Designing a nanobody against a Lolium small ubiquitin-related modifier

Target, the small ubiquitin-related modifier from Lolium: MSGVTSGGGGGDGRMNVKVKGQDGEEVFFRVKGSTRLKKLMNAYCDHKSMRANSFVFLFDGHRINGEQTPGELEMEEGDTIAAMLPQTGG

Starting nanobody, numbered sequentially along the chain: QVQLVESGGGLVQPGGSLRLSCAASGFTASSTNNGWFRQDPGKEREFVAALWPDGDLEAYADSVKGRFTISRDNAKNTLYLQMNNPKPEDTAVYYCAREKVRSGSYLLNGPLYWGQGTQVTVSS

Structure prediction before any mutation:
């Protein structure tokens, strides 16, 4: 029984991606290139005990949305998504 | 009724490896998120890893990243935690968990079924 999946680029089509918050906390994800990023984004929100859509997520300095995939963004092994709280006006 | 039974715990040396198993029974394994938590006596239970039902996303606590890997054998309805390069701070009772209700995109934050736990001790 060999159900263990080891890290490493390209083996099963998954890559390691981290989400880093403004507080410096990181959550480490392994995702397929075809996984819609909303799963990762919602999981991060849940980890921080925040409602879905509470954070703006950035990759390479650009806001990403939940319907995009790592493959579409050309993400590579070990890439970082920044999670930022939006500024509140008022 | 849902039952979760952990096995594979024990004594391991730093730098070694150990694989934990969690056999599930009771209903469809693939409809809810699964995961592993751990706890030292007197401390709060700590998230370790989670796996989505379709297997396309895994999440890990920072303290275990790059060392632990979650996986599942759907035919056997069994969840695994591969523990590579364990450290003394990984010593804990490890619990398998499964969401009681379908939560969609969320991480093990709702009501959970729990196993009885399996002790892992990492000695120097």
């Amino acid at each position: 029984m060999s159900g263990v999946t080891s890290g490493g680029g390209g083996g099963d089509g998954r890559m390691n991606v981290k989400v880093k918050g403004q507080d410096g906390e990181e959550v480490f994800f392994r995702v397929k290139g075809s996984t819609r990023l909303k799963k990762l984004m919602n999981a991060y929100c849940d980890h921080k005990s925040m409602r879905a859509n509470s954070f703006v997520f950035l990759f390479d300095g650009h806001r990403i949305n939940g319907e995009q995939t790592p493959g579409e963004l050309e993400m590579e092994e070990g890439d970082t998504i920044a999670a930022m709280l939006p500024q509140t006006g008022g | 009724q849902v039952q979760l039974v952990e096995s594979g715990g024990g004594l391991v040396q730093p730098g070694g490896s150990l694989r934990l198993s969690c056999a599930a029974s009771g209903f469809t394994a693939s409809s809810t998120n699964n995961g592993w938590f751990r706890q030292d006596p007197g401390k709060e239970r700590e998230f370790v890893a989670a796996l989505w039902p379709d297997g396309d996303l895994e999440a890990y606590a920072d303290s275990v990243k790059g060392r632990f890997t979650i996986s599942r054998d759907n035919a056997k309805n069994t969840l695994y935690l591969q523990m590579n390069n364990p450290k003394p701070e990984d010593t804990a009772v490890y619990y398998c968990a499964r969401e009681k209700v379908r939560s969609g995109s969320y991480l093990l934050n709702g009501p959970l079924y729990w196993g009885q736990g399996t002790q892992v001790t990492v000695s120097s």

Every structure and binding outcome here is predicted by computation, and none is measured.

Problem. Trial 1 makes Asp56→Lys in the nanobody's CDR2 and Leu107→Phe in CDR3. Asp56 touches target Lys32 and Thr35 and forms a salt bridge with Lys39; Leu107 rests on the target helix at Ala43, Asp46 and His47. Would this variant be predicted to bind less well than the parent, the best design so far?

Solution. Yes, far less well, and no reliable pose emerges. A positive charge beside two target lysines is a plausible cause, though the bulkier phenylalanine may contribute.

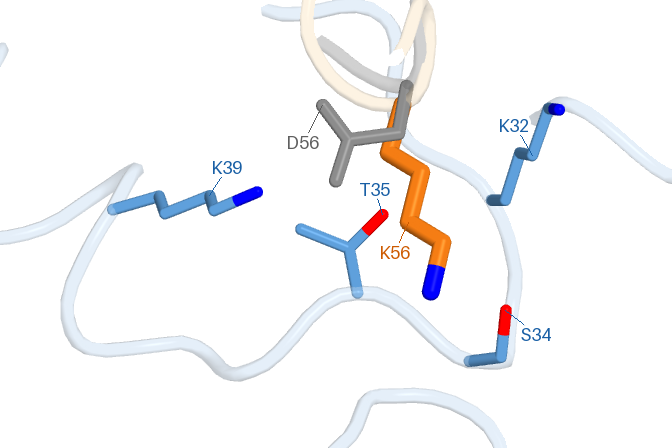
Asp56→Lys near target Lys32, Thr35 and Lys39, with the old side chain gray, the new one orange and target residues blue. In every panel, a dashed line is a polar contact in that particular model; only those that persist from model to model count as bonds in the text.

Problem. Trial 2 combines Ala59→Pro and Tyr106→Asn. Ala59 in CDR2 touches target Phe29, and Tyr106 in CDR3 lies against target Asn42 and Asp46. Is predicted binding better?

Solution. It is much worse, with no convincing placement. Proline may distort the backbone between nanobody Glu58 and Tyr60, which hydrogen-bond to the target strand, but the two substitutions cannot be separated.

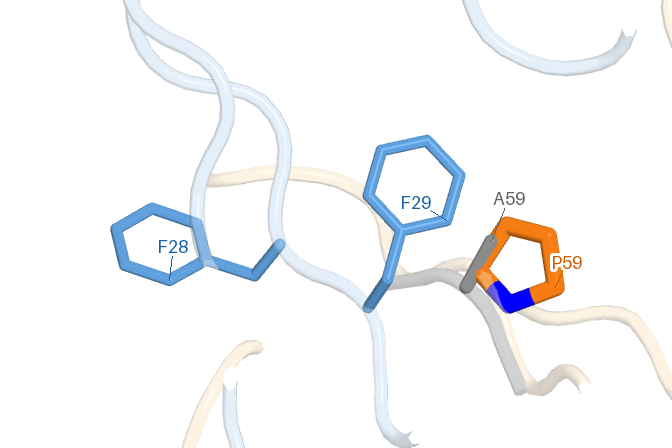
Ala59→Pro beside target Phe28 and Phe29.

Problem. Trial 3 makes Leu57→Arg and Glu58→Gln in CDR2. Leu57 nestles against target Phe29, Val31 and Lys39, while Glu58 forms salt bridges with target Arg14 and Arg30. Is the pair tolerated without loss of predicted affinity?

Solution. No, the loss is large and the pose uncertain. Arginine probably suits the greasy patch poorly, and neutral glutamine cannot form salt bridges.

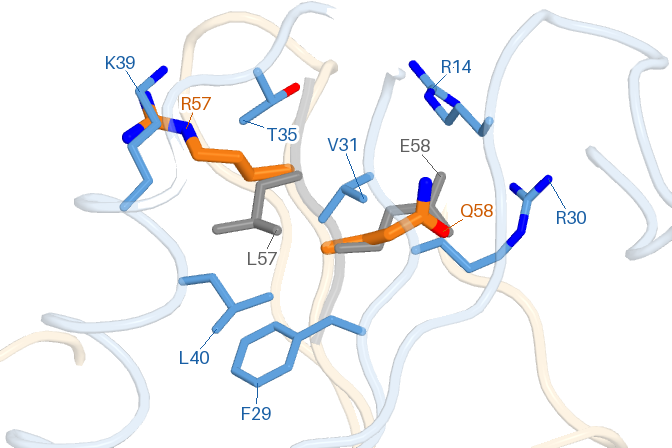
Leu57→Arg and Glu58→Gln, laid onto the parent's pose, near target Arg14, Phe29, Arg30 and Val31.

Problem. Trial 4 tries Leu57→Met, at the target's Phe29 patch, and Leu107→Asp, on its helix. Would modelled binding be weaker?

Solution. Yes. Met57 keeps leucine's contacts and adds target Leu40, but Asp107 sits close to target Asp46, so repulsion is a likely cost. The nanobody also loses Asp54's salt bridge to target Lys39 and Asn109's hydrogen bond to target Asp46.

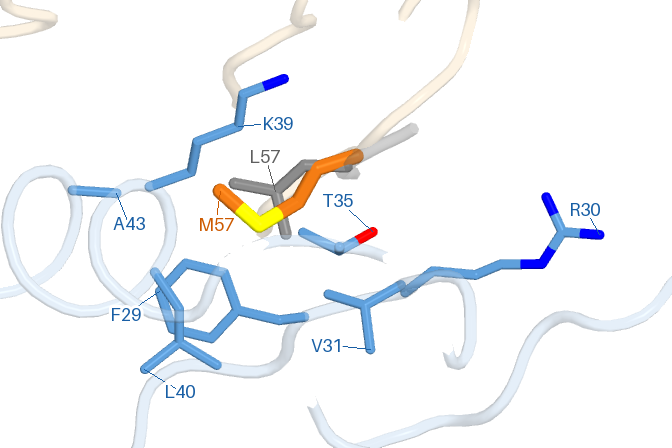
Leu57→Met among target Phe29, Val31, Lys39 and Leu40.

Problem. Trial 5 pairs Asp56→Glu, at the salt bridge to target Lys39, with Leu107→Gln, facing target Ala43 and His47. Does predicted binding improve?

Solution. No, it falls sharply, and no dependable complex is modelled. Keeping the negative charge is not enough here: glutamate's extra length, the polar glutamine or both may spoil the fit.

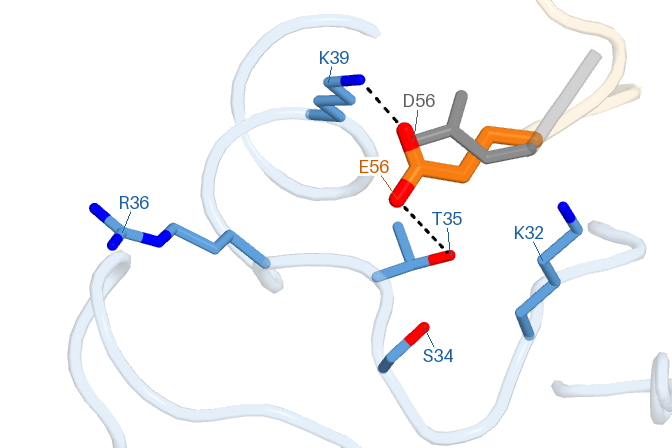
Asp56→Glu near target Lys32, Thr35 and Lys39.

Problem. Trial 6 makes Asp56→Leu and Asn109→Tyr. Asp56 pairs with target Lys39, and Asn109 in CDR3 hydrogen-bonds to target Asp46. Is predicted affinity preserved?

Solution. No, it drops steeply, leaving no trustworthy pose. Leucine cannot balance lysine's charge, and tyrosine may not fit where asparagine does.

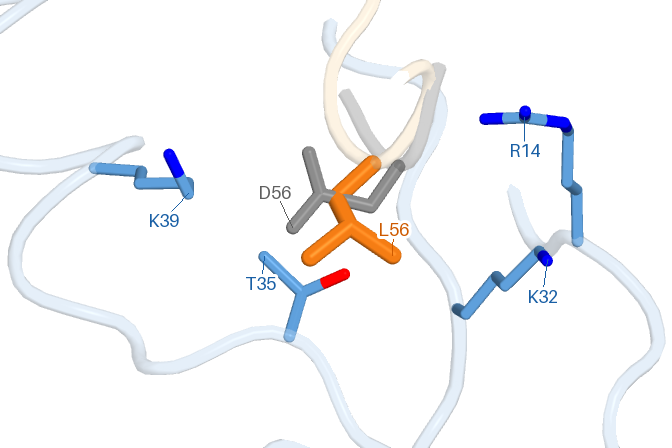
Asp56→Leu near target Lys32, Thr35 and Lys39.

Problem. Trial 7 makes Arg102→Tyr and Tyr106→Gly in CDR3. Arg102 has no lasting target contact, while Tyr106 touches target Asn42 and Asp46. Would this variant be expected to bind less well?

Solution. No, it is predicted to bind better and becomes the parent. Tyr102 makes no steady contact either, and Gly106 only grazes target Asp46. The tyrosine at 106 is thus dispensable in this combination, but the contacts do not explain the gain.

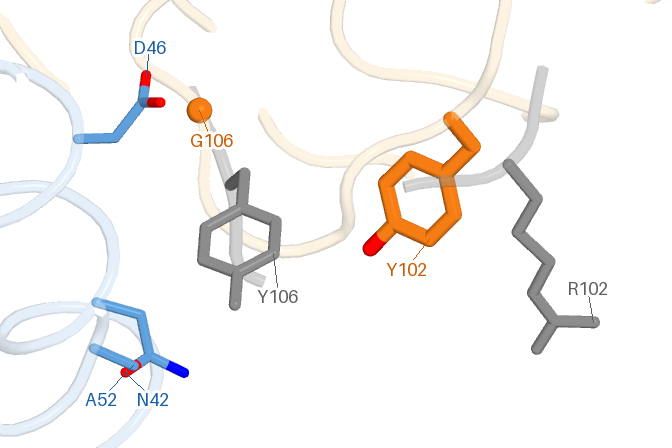
Tyr106→Gly and Arg102→Tyr, with target Asn42, Asp46 and Ala52.

Problem. Trial 8 combines Gly55→Asp in CDR2 and Ser105→Gln in CDR3. Gly55's backbone hydrogen-bonds to target Arg14; Ser105 touches target Asn42 and shares a backbone hydrogen bond with Ala43. Is modelled binding better?

Solution. No, it is worse. Asp55 keeps the backbone bond but gains no salt bridge. Gln105 touches target Asp46 in place of serine's partners, and losing the bond to Ala43 may matter.

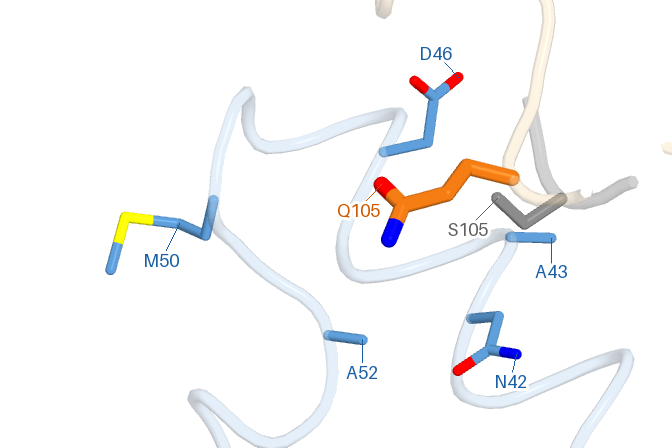
Ser105→Gln near target Asn42, Ala43 and Asp46.

Problem. Trial 9 makes Leu108→Pro and Gly110→Ala, at CDR3 positions without steady target contacts. Are they tolerated in the prediction?

Solution. Yes, expected affinity is about the same, and the parent stays. Pro108 brushes target Asp46 and His47, Ala110 has no lasting contact, and nanobody Asp56 gains a backbone bond to target Thr35. These positions seem too peripheral for this pair to matter much.

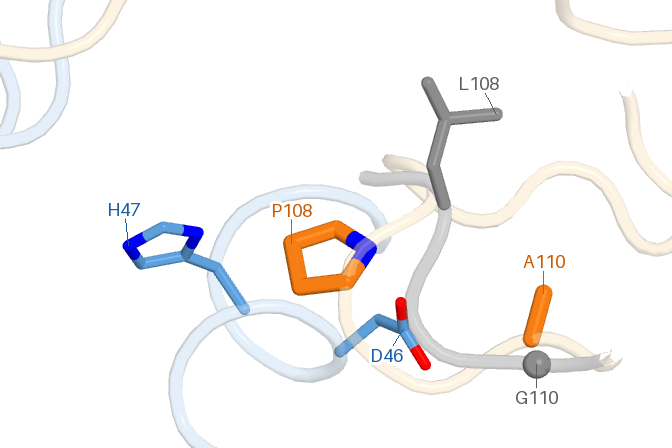
Leu108→Pro and Gly110→Ala near target Asp46 and His47.

Problem. Trial 10 repeats Gly55→Asp, beside target Arg14, now with Ser105→Asn, beside target Asn42 and Ala43. Would predicted binding fall below the parent's?

Solution. Yes, far below. Asn105 still touches target Asn42 but lacks the bond to Ala43, and nanobody Asp56 loses a backbone bond to target Lys32. Only position 105 differs from trial 8, so asparagine appears to suit it less than glutamine alongside Asp55.

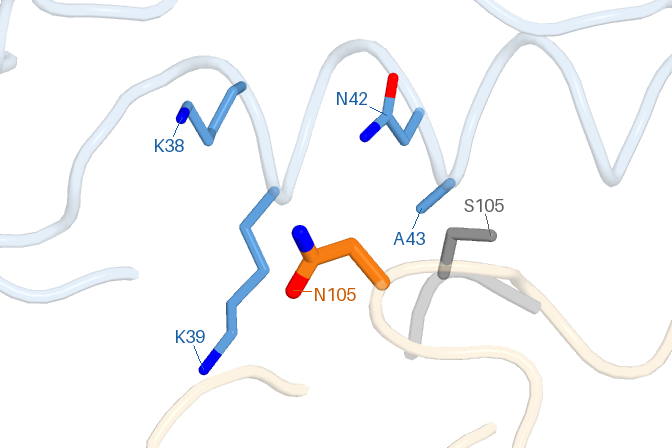
Ser105→Asn near target Lys39, Asn42 and Ala43.

Problem. Trial 11 joins Asp56→Leu and Glu58→Gln, whose original side chains pair with target Lys39 and with target Arg14 and Arg30, respectively. Is computed binding better?

Solution. It is far worse, and the nanobody finds no settled position. Removing two negative charges from this positive surface is the likely reason.

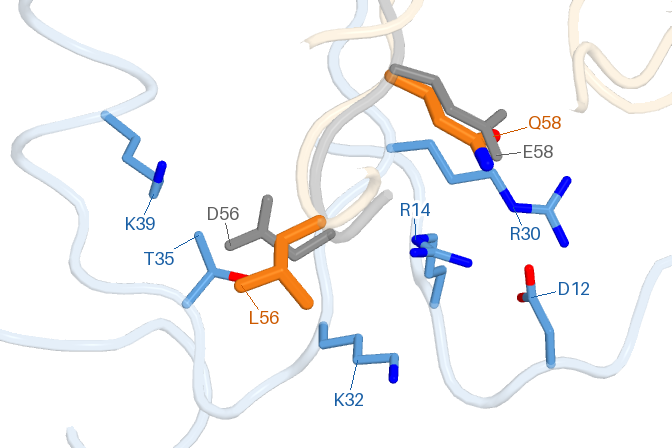
Asp56→Leu and Glu58→Gln near target Arg14, Arg30, Lys32 and Lys39.

Problem. Trial 12 makes Asp56→Trp and Leu107→Ile. Asp56 engages target Lys32 and Lys39, and Leu107 contacts target Ala43, Asp46 and His47. Does predicted affinity survive?

Solution. No, it falls heavily, with no credible pose. Aspartate's size and charge together may suit position 56 in this arrangement, although each replacement has come with a second substitution.

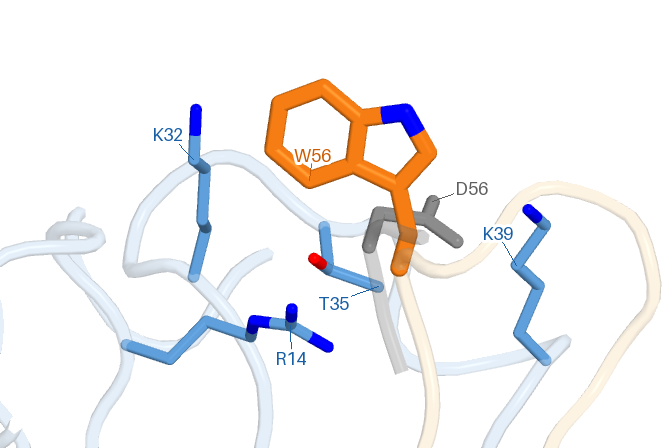
Asp56→Trp near target Lys32, Thr35 and Lys39.

Problem. Trial 13 pairs Ser31→Thr in CDR1 with Gly110→Ala in CDR3. Neither original residue steadily touches the target. Would the variant be predicted to bind less well?

Solution. No, it binds better in the model and becomes the parent. Neither new residue makes a lasting contact. Nanobody Asp56 gains a backbone bond to target Thr35, while Leu107 loses one to target Asp46. The Thr35 bond also appears in trial 9 without benefit, so the gain is unexplained.

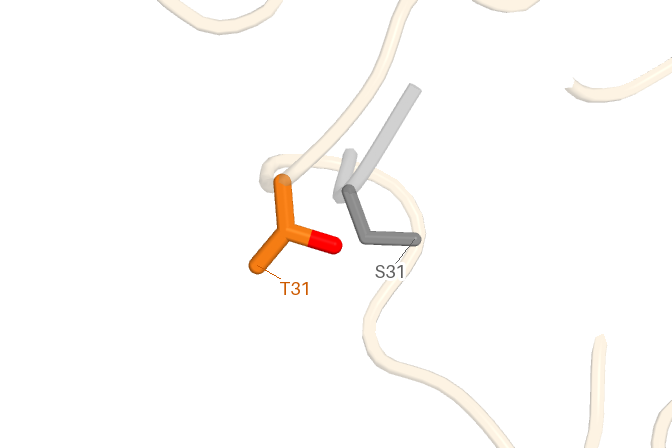
Ser31→Thr, with no target residue close enough to draw.

Problem. Trial 14 makes Gly55→Pro and Ser105→His. In this parent, Gly55 just brushes target Lys32, and Ser105 touches target Asn42. Is predicted binding better?

Solution. Better, yes, and this becomes the parent. The pose shifts: Pro55 presses against target Lys39 and hydrogen-bonds to it through the backbone, while His105 has no steady contact. Nanobody Trp52 leaves Lys39 and gains target Phe29 and His47, Asn33 bonds to target Asp46, and Asp56 lets go of target Lys32. Proline's rigidity may favor this seating, though histidine could contribute indirectly.

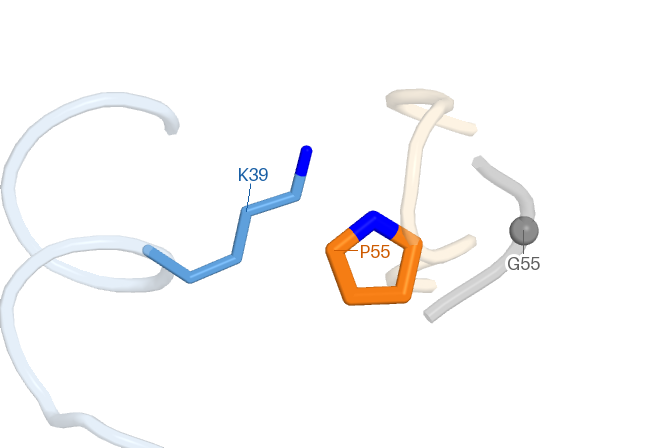
Gly55→Pro beside target Lys39, with the old nanobody laid onto the new pose.

Problem. Trial 15 tries Asp54→Glu and Leu57→Met in CDR2. Asp54 skims target Lys39, and Leu57 contacts target Phe29, Lys39 and Leu40. Are these tolerated without loss of modelled affinity?

Solution. No, the loss is large. Glu54 forms a salt bridge with target Lys32 and Met57 adds target Val31, but the pose moves. Nanobody Trp52 leaves target Phe29 and His47, and Asn33 loses its bond to target Asp46, which probably outweighs the additions.

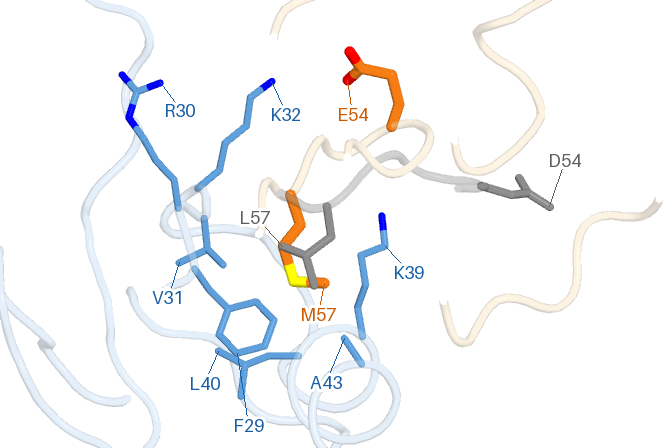
Leu57→Met and Asp54→Glu near target Phe29, Val31, Lys32 and Lys39.

Problem. Trial 16 makes Pro55→Gly and Leu108→Pro. Pro55 holds target Lys39, while Leu108 has no steady contact. Would predicted binding be weaker?

Solution. Yes, much weaker. The pose shifts, Gly55 bonds to target Arg14, and Pro108 grazes target Asp46 and His47. The Trp52 and Asn33 contacts that the nanobody gained in trial 14 vanish. Leu108→Pro is tolerated in trial 9, so losing Pro55 is the likelier cause, although the background differs.

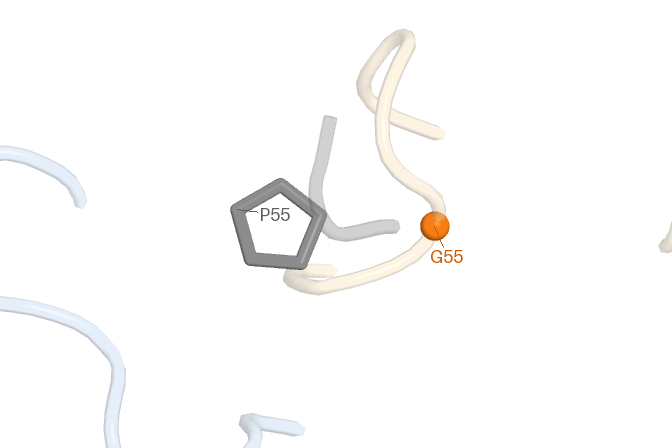
Pro55→Gly, with the old nanobody laid onto the new pose and no target residue close enough to draw.

Problem. Trial 17 combines Asn34→Thr in CDR1 and Asn109→Gly in CDR3. Neither asparagine steadily contacts the target in this parent. Is computed binding better?

Solution. No, it is far worse. Thr34 makes no lasting contact and Gly109's backbone bonds to target Ser49, but the pose shifts. Nanobody Trp52 loses target His47, and Pro53 and Pro55 lose their bonds to target Lys39. One or both asparagines may help shape the loops.

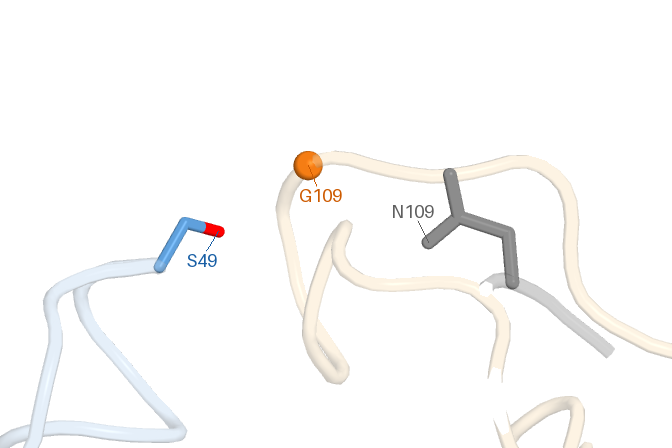
Asn109→Gly near target Ser49, with the old nanobody laid onto the new pose.

The best design comes from trial 14 and carries Ser31→Thr, Gly55→Pro, Arg102→Tyr, Ser105→His, Tyr106→Gly and Gly110→Ala. It is predicted to bind far better than the start, with a confidently modelled interface.

Final nanobody: QVQLVESGGGLVQPGGSLRLSCAASGFTASTTNNGWFRQDPGKEREFVAALWPDPDLEAYADSVKGRFTISRDNAKNTLYLQMNNPKPEDTAVYYCAREKVYSGHGLLNAPLYWGQGTQVTVSS

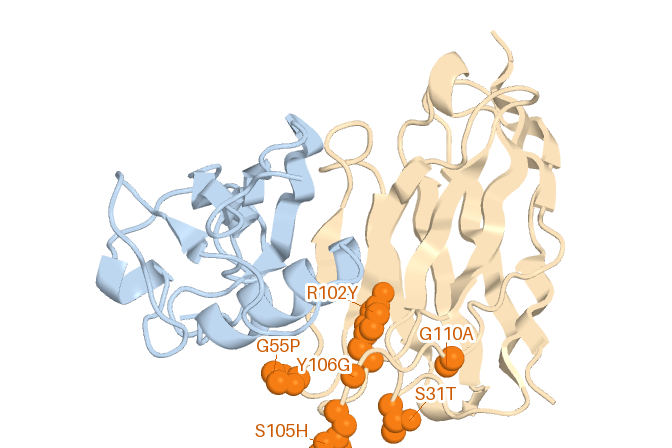
The final complex, with the target pale blue, the nanobody pale orange and side chains that differ from the start as orange spheres.

The predictions favor a nanobody that grips the target's strand and helix together, mainly through CDR2. Along the strand, nanobody Glu58 and Tyr60 make backbone bonds to target Arg30 and Phe28, with a small alanine between them and Glu58's negative charge meeting target Arg14. Hydrophobic Leu57 covers target Phe29 and Leu40. Aromatic Trp52 spans target Phe29, Ala43 and His47 and joins polar Asn33 in hydrogen-bonding to target Asp46. The backbones of Pro53 and rigid Pro55 hold target Lys39.

With the caution that every substitution is tested in a pair, the predictions argue against stripping negative charge from CDR2, putting a charge at 57 or proline at 59, and adding an acid beside target Asp46. They also favor keeping Asp56, Leu107, Asn34 and Asn109, even though these make no steady contact in the final pose.